Sequence changes in a minibinder against a Planctomycetota BFN domain-containing protein

The starting design was a 70-residue minibinder that could not be placed with any confidence on its target, a BFN domain-containing protein from unclassified Planctomycetota. All structures and binding effects described here were computed by a prediction model, not measured at the bench.

Target sequence: MDIEMELSRIVIQENTDQQIIVLKEKQGPRSFAIVIGMAEAYAIHQRLKGFIPPRPLTHDLVHNVIEDMGGQLERIVINDLRDHTFYARLVIRDRQGGLIEVDSRPSDAIALVAGNDRVPVFVAEHVLDEVS

Starting binder: MKEIEFTKYDKDLKNKKEKALEIFKEISPLLVKEYVSEDGPFKNKDEAEKFVKDREEKFLKGFSVIIYEI

Co-folded model of the target and the binder:
Amino acid sequence: MDIEMELSRIVIQENTDQQIIVLKEKQGPRSFAIVIGMAEAYAIHQRLKGFIPPRPLTHDLVHNVIEDMGGQLERIVINDLRDHTFYARLVIRDRQGGLIEVDSRPSDAIALVAGNDRVPVFVAEHVLDEVS
Amino acid sequence: MKEIEFTKYDKDLKNKKEKALEIFKEISPLLVKEYVSEDGPFKNKDEAEKFVKDREEKFLKGFSVIIYEI
């Protein structure tokens, strides 16, 4: 079962390689934190601020590729935790109504949907149970 | 959505640093409890605690920090 979450906090400290995001249950008390890279943290931050760059940055480009190929990103799911490493899936609806799941890091998945409340974020319950 | 954002040139830097550190201390138990990373795990709680301690020290040294709170 997948539990709907929201990005609760992002902590960016310049001069460090690793940054932190916190996800929180939309309808419950559980939270957990993920250590992510600076580039991904900054991408998330820019999207939360509503910054629209004059040229597409990497996560904008990924979004454009999905859409230009006729897909619609419907949701992301943090679906597994193995050897203390989080895994995520982008769930994309194709033109024929079929679903495509694309492997992703949680940081990249969150960066794609940050600032867009029309694309929900989920965590598989077994992952949330393990980390909360 | 609330955020704390500052650079070393901010006029109210000391107060913003102290508030940011306070919020980070609310977050850090989540890291140490589970010591998880998408780039690989901390090998043990001591590494996670060291990571947290290093970050707390950096809040006080004038580095730029951004915290979003939703």

Each mutant was built on the best design so far, called the current lead, and compared with it. Swaps always refer to the binder.

1. E34G with Y68V was predicted to strengthen binding, and this mutant became the current lead. In the binder's second strand, V68 formed a backbone hydrogen bond with target I10, as paired strands do. G34, in the first helix, only grazed target V131. With no reliable earlier pose to compare, and both swaps made together, neither could be given the credit.

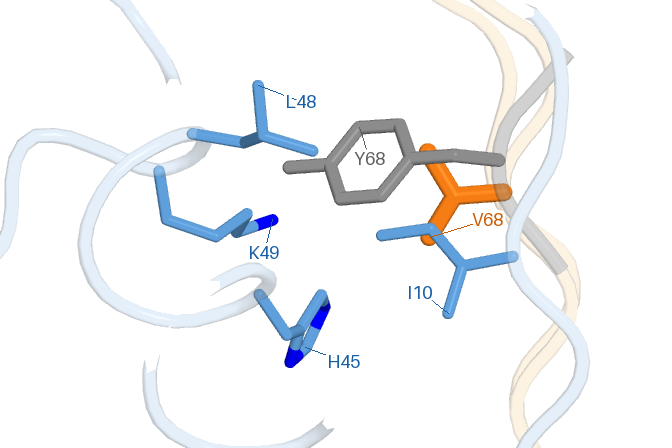
Y68V beside target I10, H45, L48 and K49, with the old side chain in gray, the new one in orange and target residues in blue. Here and below, any dashes link polar atoms that lie close in one sampled model; a bond that most other predictions lack is treated as absent in the text.

2. L30F with E69M left predicted binding about the same, so neither was kept. On the first helix, L30 had rested against target S31, and the larger phenylalanine also reached target V22 and F32. In the second strand, methionine stayed against target R9 but could not form glutamate's salt bridge, and binder I23 lost contact with that arginine too. The gains and losses may have cancelled.

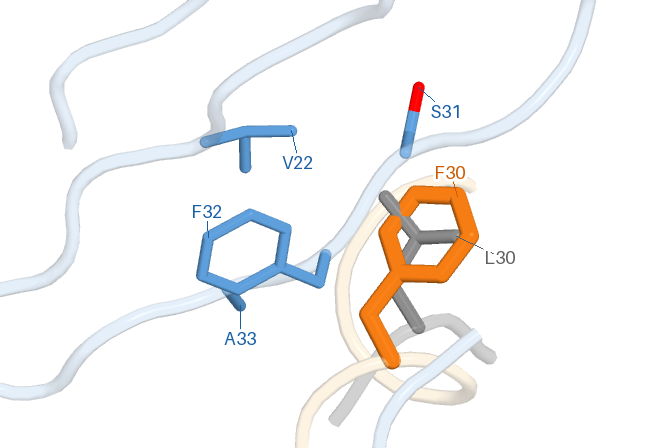
L30F with target V22, S31, F32 and A33.

3. For K58N, the predicted effect was neutral, and the current lead stood. This second-helix lysine had only brushed target Q13, N15 and T16, and asparagine still brushed the first two. Exchanging polar side chains at such a marginal contact probably put little at stake.

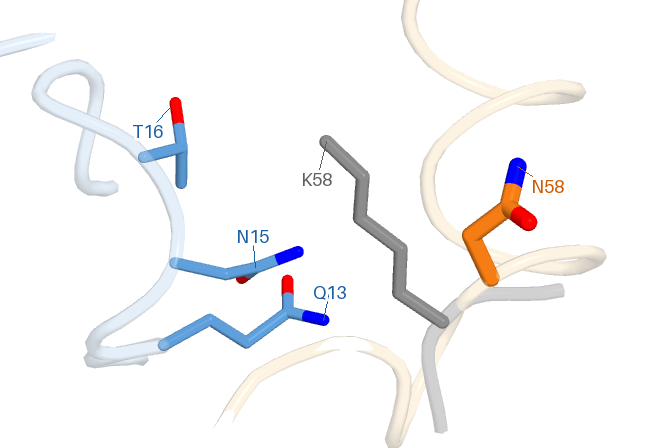
K58N near target Q13, N15 and T16.

4. F63E and S64P together had a positive predicted effect and were carried forward. Both sat in the loop before the second strand. F63 had leaned on target N15, and glutamate kept that contact while adding a hydrogen bond, plausibly a better match for a polar amide. Proline gave up serine's backbone hydrogen bond to target E14 in this model and only skimmed target I12, Q13 and E14. It may have stiffened the loop, but the swaps were never separated.

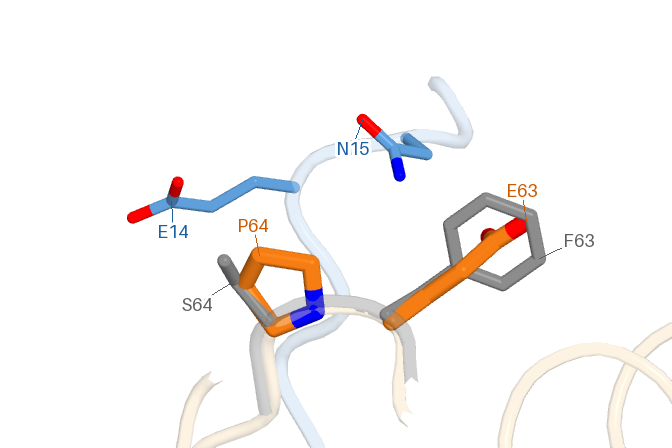
S64P and F63E alongside target E14 and N15.

5. The F24H, R55H mutant was predicted to weaken binding and was dropped. F24, on the first helix, had lain against target I20, whereas the more polar histidine found no lasting partner. On the second helix, H55 kept arginine's contact with target Q13 and its hydrogen bond to the target Q18 backbone, but lost the hydrogen bond to Q13. Either loss could have outweighed the gains elsewhere, which included a backbone bond from binder P64 to target E14.

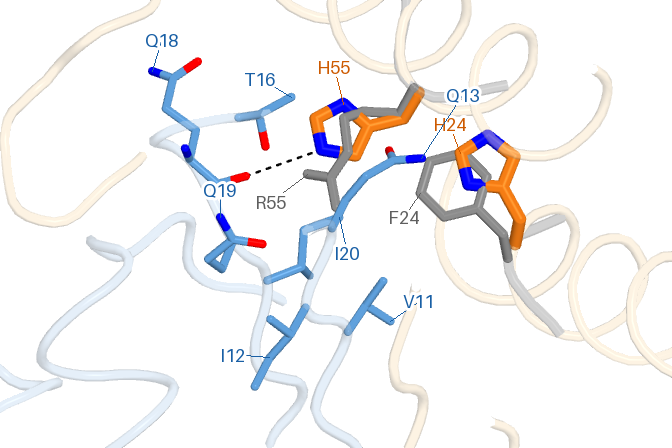
R55H and F24H among target residues including Q13, Q18 and I20.

6. V36A was predicted to strengthen binding and joined the current lead. Alanine met the same target residues as valine had, L81, H84 and F86, so the differences lay elsewhere. Binder S37 gained a backbone hydrogen bond with target F86, binder E38 reached target P106, and binder R55 hydrogen-bonded to target T16. The smaller side chain probably let this loop settle closer to the target.

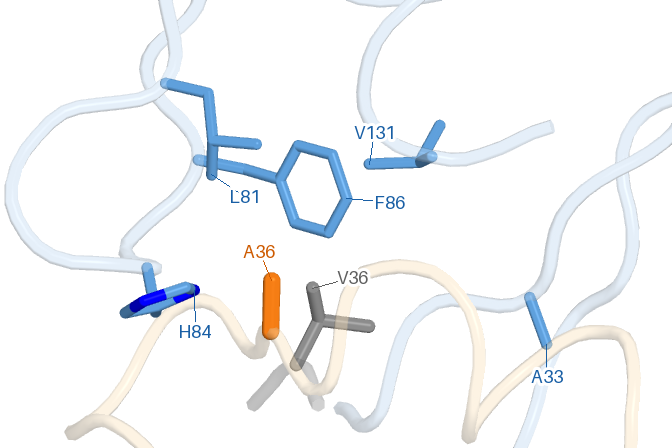
V36A with target A33, L81, H84, F86 and V131.

7. With Y35T, the predicted effect was negative, and tyrosine stayed. Y35, in the same loop, had both pressed against target H84 and hydrogen-bonded to it. Threonine also carries a hydroxyl, but it is much shorter and made no consistent contact here. A new backbone hydrogen bond from binder F42 to target H84 apparently did not replace what tyrosine had supplied.

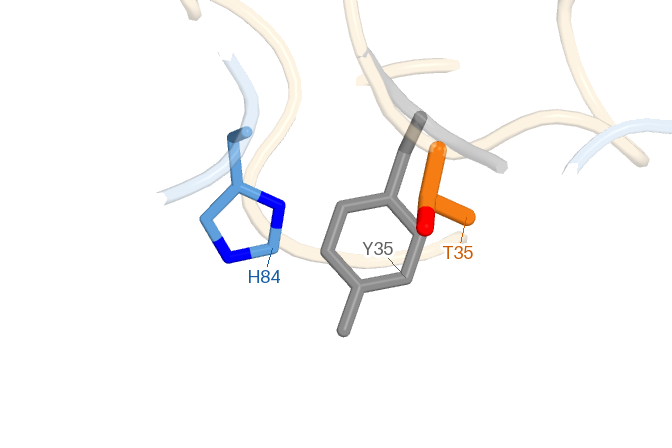
Y35T next to target H84.

8. Combining E38Y with V68L was predicted to weaken binding, and both were discarded. Loop residue E38 had nestled among target I36, R105, P106 and S107, hydrogen-bonding to both the side chain and backbone of S107. Tyrosine lost all of this and made only glancing contact with target V35, T85 and F86. L68 preserved the backbone bond to target I10 while trading target H45 for L48. The loss of glutamate's network seemed the likelier cause, though it was not tested alone.

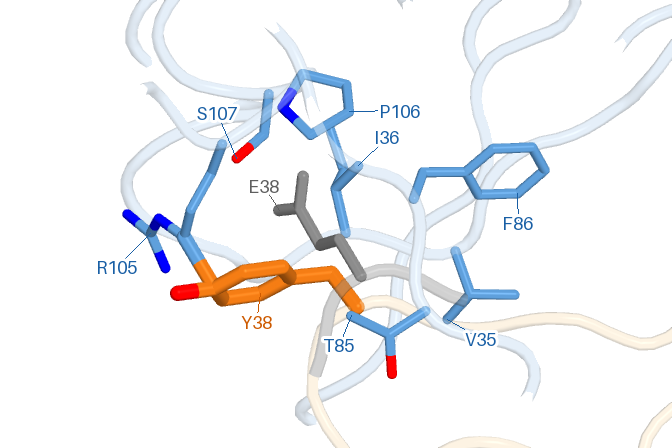
E38Y amid target residues including V35, F86, R105, P106 and S107.

9. Y35R plus V65I had a negative predicted effect, leaving the current lead in place. Arginine retained tyrosine's contact and hydrogen bond with target H84. In the second strand, isoleucine added target V11 to valine's contact with target Q13. Nothing obvious was lost, so the contacts did not explain the result.

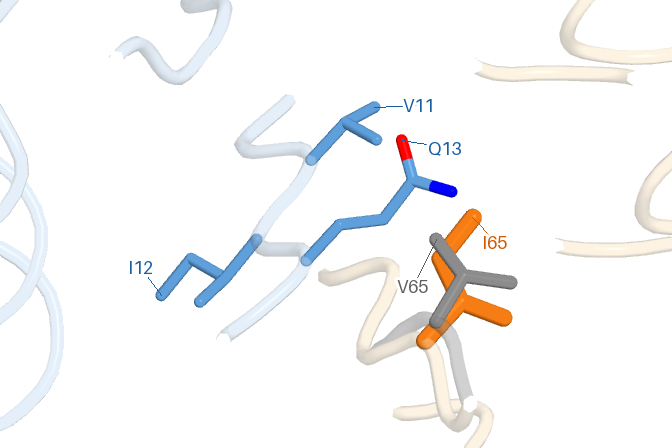
V65I beside target V11, I12 and Q13.

10. F59I plus V65L was predicted to strengthen binding greatly, giving a new current lead. Position 59, on the second helix, remained at the fringe of target Q13, and L65 lay against that glutamine as valine had. Two binder loop residues, P41 and E63, even lost some packing, so the contacts did not account for the gain. A better fit within the binder itself was one possibility, and either swap could have been responsible.

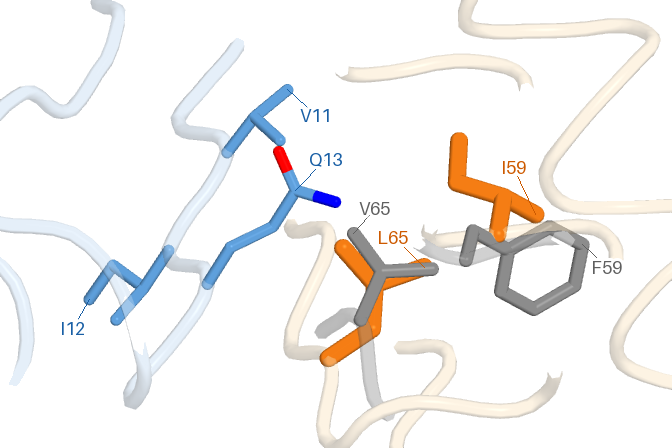
V65L and F59I beside target V11, I12 and Q13.

11. For E26Y with V68R, the predicted effect was strongly negative, and the mutant was set aside. E26, on the first helix, had formed a salt bridge with target R9, while tyrosine held no stable contact. R68 kept the backbone bond to target I10 and reached target L48, but brought a positive charge close to target K49. Removing an attraction while adding a repulsion could explain the size of the drop.

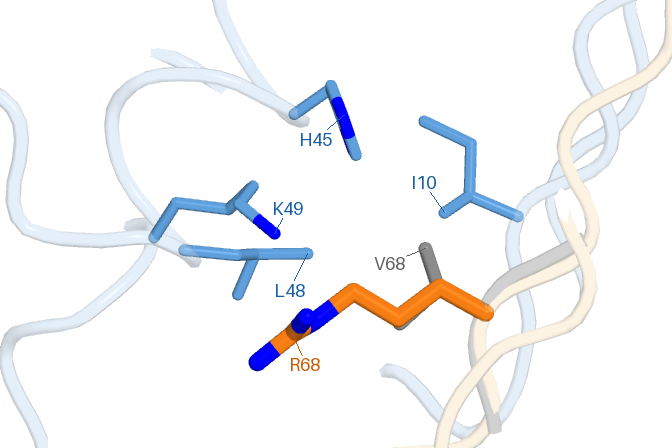
V68R with target I10, H45, L48 and K49.

12. G34N and E38F were together predicted to weaken binding and were not retained. Asparagine made fuller contact with target V131 than glycine had. Phenylalanine lay against target F32, I34 and F86, giving up glutamate's salt bridge with target R105, hydrogen bonds to target S107 and backbone bond with target V35. Binder S37 also lost its backbone bond to target F86. As in mutant 8, an aromatic ring appeared to be a poor substitute for this polar anchor, though again a second swap was present.

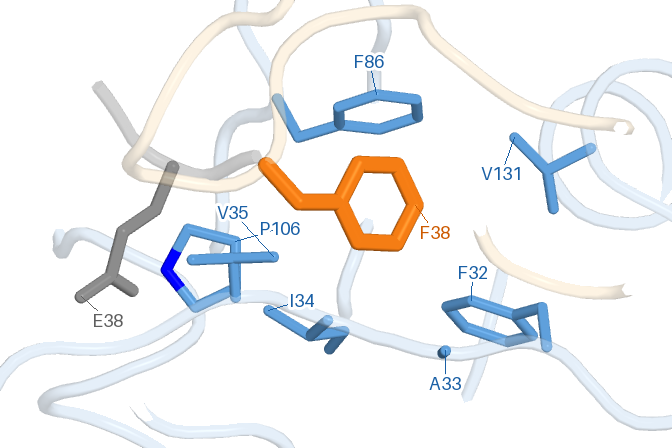
E38F among target residues including F32, I34, V35 and F86.

13. P41K with R55F had a positive predicted effect, and both entered the current lead. In the loop, lysine contacted target Q18 where proline had met target V35. F55 gave up arginine's hydrogen bonds to target T16 and Q18, but lay across target V11, Q13 and I20 and bonded to Q13 through its backbone. Covering the nonpolar V11 and I20, which histidine had not done in mutant 5, may have repaid the polar losses. Binder P64 also gained a backbone bond with target E14, while binder E38 lost its own with target V35. Each swap's share remained unknown.

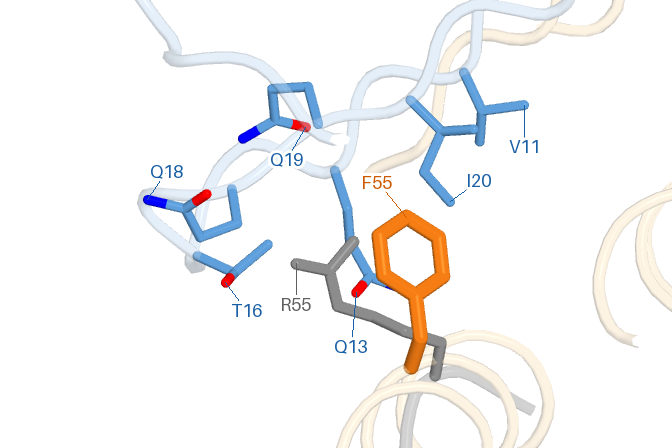
R55F with target residues including V11, Q13, T16, Q18 and I20.

14. D39N with I66T made no real difference to predicted binding, and the current lead was unchanged. Loop residue D39 had been only faintly in touch with target Q18 and T85, and asparagine just grazed the latter. T66 lost isoleucine's contact with target H45 but kept the backbone bond with target I12, suggesting that strand pairing mattered more here than the side-chain contact.

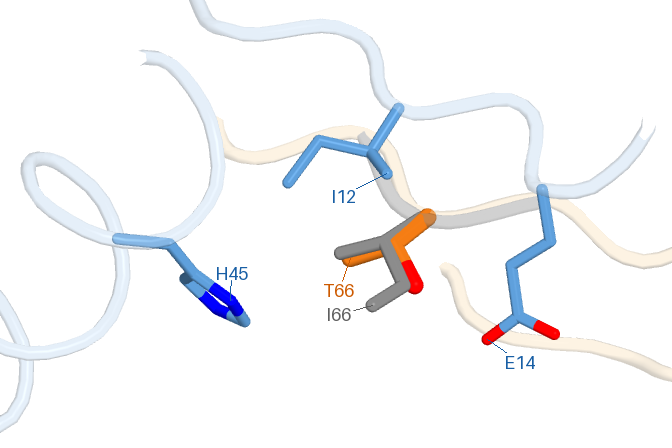
I66T near target I12, E14 and H45.

15. The L31I, F42W mutant was predicted to bind about as well as the current lead and was not adopted. On the first helix, isoleucine kept leucine's contact with target I20 but not with target A33. In the loop, tryptophan rested on target V35 just as phenylalanine had. Both swaps conserved hydrophobic character, which may be why the pair was tolerated.

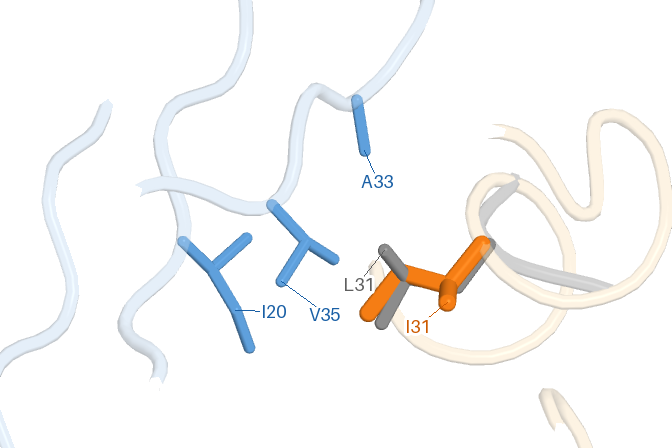
L31I with target I20, A33 and V35.

16. E3S with Y35T was predicted to weaken binding, so neither was carried forward. In the first strand, E3 had made a hydrogen bond to target H45 and a salt bridge with target K49, and the short, neutral serine made neither. T35 did contact target H84 this time, though it hydrogen-bonded through its backbone. Since Y35T had been unfavorable alone in mutant 7, the cost of E3S itself was uncertain.

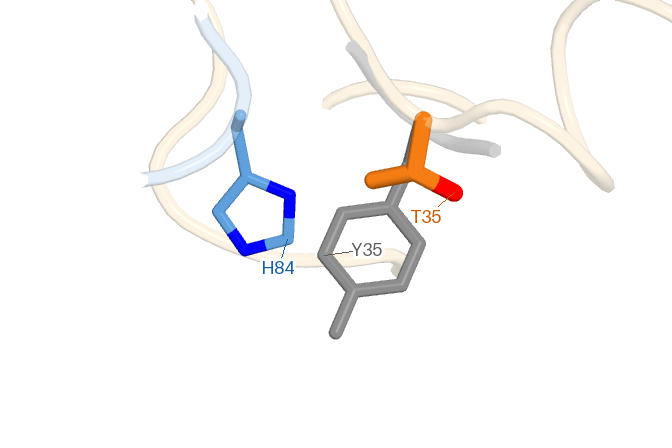
Y35T alongside target H84.

The best design overall was mutant 13, which carried E34G, V36A, P41K, R55F, F59I, F63E, S64P, V65L and Y68V. It had a confidently modelled interface and was predicted to bind far better than the start.

Final binder: MKEIEFTKYDKDLKNKKEKALEIFKEISPLLVKGYASEDGKFKNKDEAEKFVKDFEEKILKGEPLIIVEI

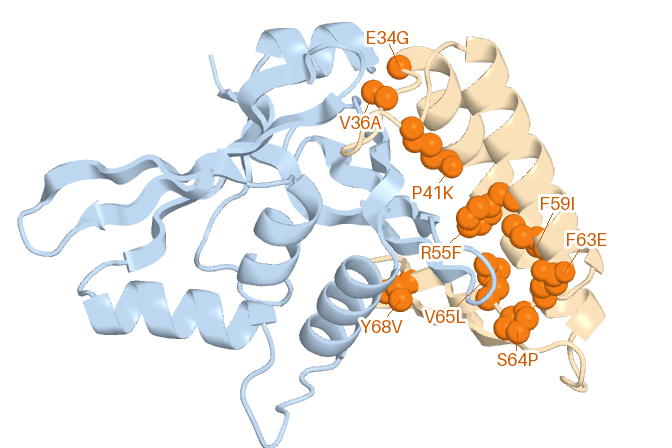
The whole final complex, with the target in pale blue, the binder in pale orange and side chains that differ from the start as orange spheres.

For this target, the predictions favored a binder that paired backbone to backbone with the target, through binder positions 64, 66, 68 and 70 against target E14, I12, I10 and S8. Compact valine at binder 68 and leucine at 65, the latter introduced with I59, belonged to the preferred combinations. Nonpolar binder residues I27, L31, F42, F51 and F55 covered target V11, I20, V22, A33 and V35. In the binder's loop between the helices, the models preferred tyrosine at 35 against target H84, a small alanine at 36, and glutamate at 38 hydrogen-bonded to target S107. Acidic binder side chains met the target's positive charges, with E26 and E69 at target R9 and E3 at target K49.

The predictions disfavored mutants with an aromatic ring at binder 38, threonine at 35, histidines at 24 and 55, or the R35 and I65 pair. Losing the acid at 26 while placing arginine near target K49 was especially costly. The swaps tried at binder 30, 31, 39, 42, 58, 66 and 69 were tolerated without gain. Only positions 35, 36 and 58 were changed singly, so the other preferences rested on paired swaps and modelled contacts.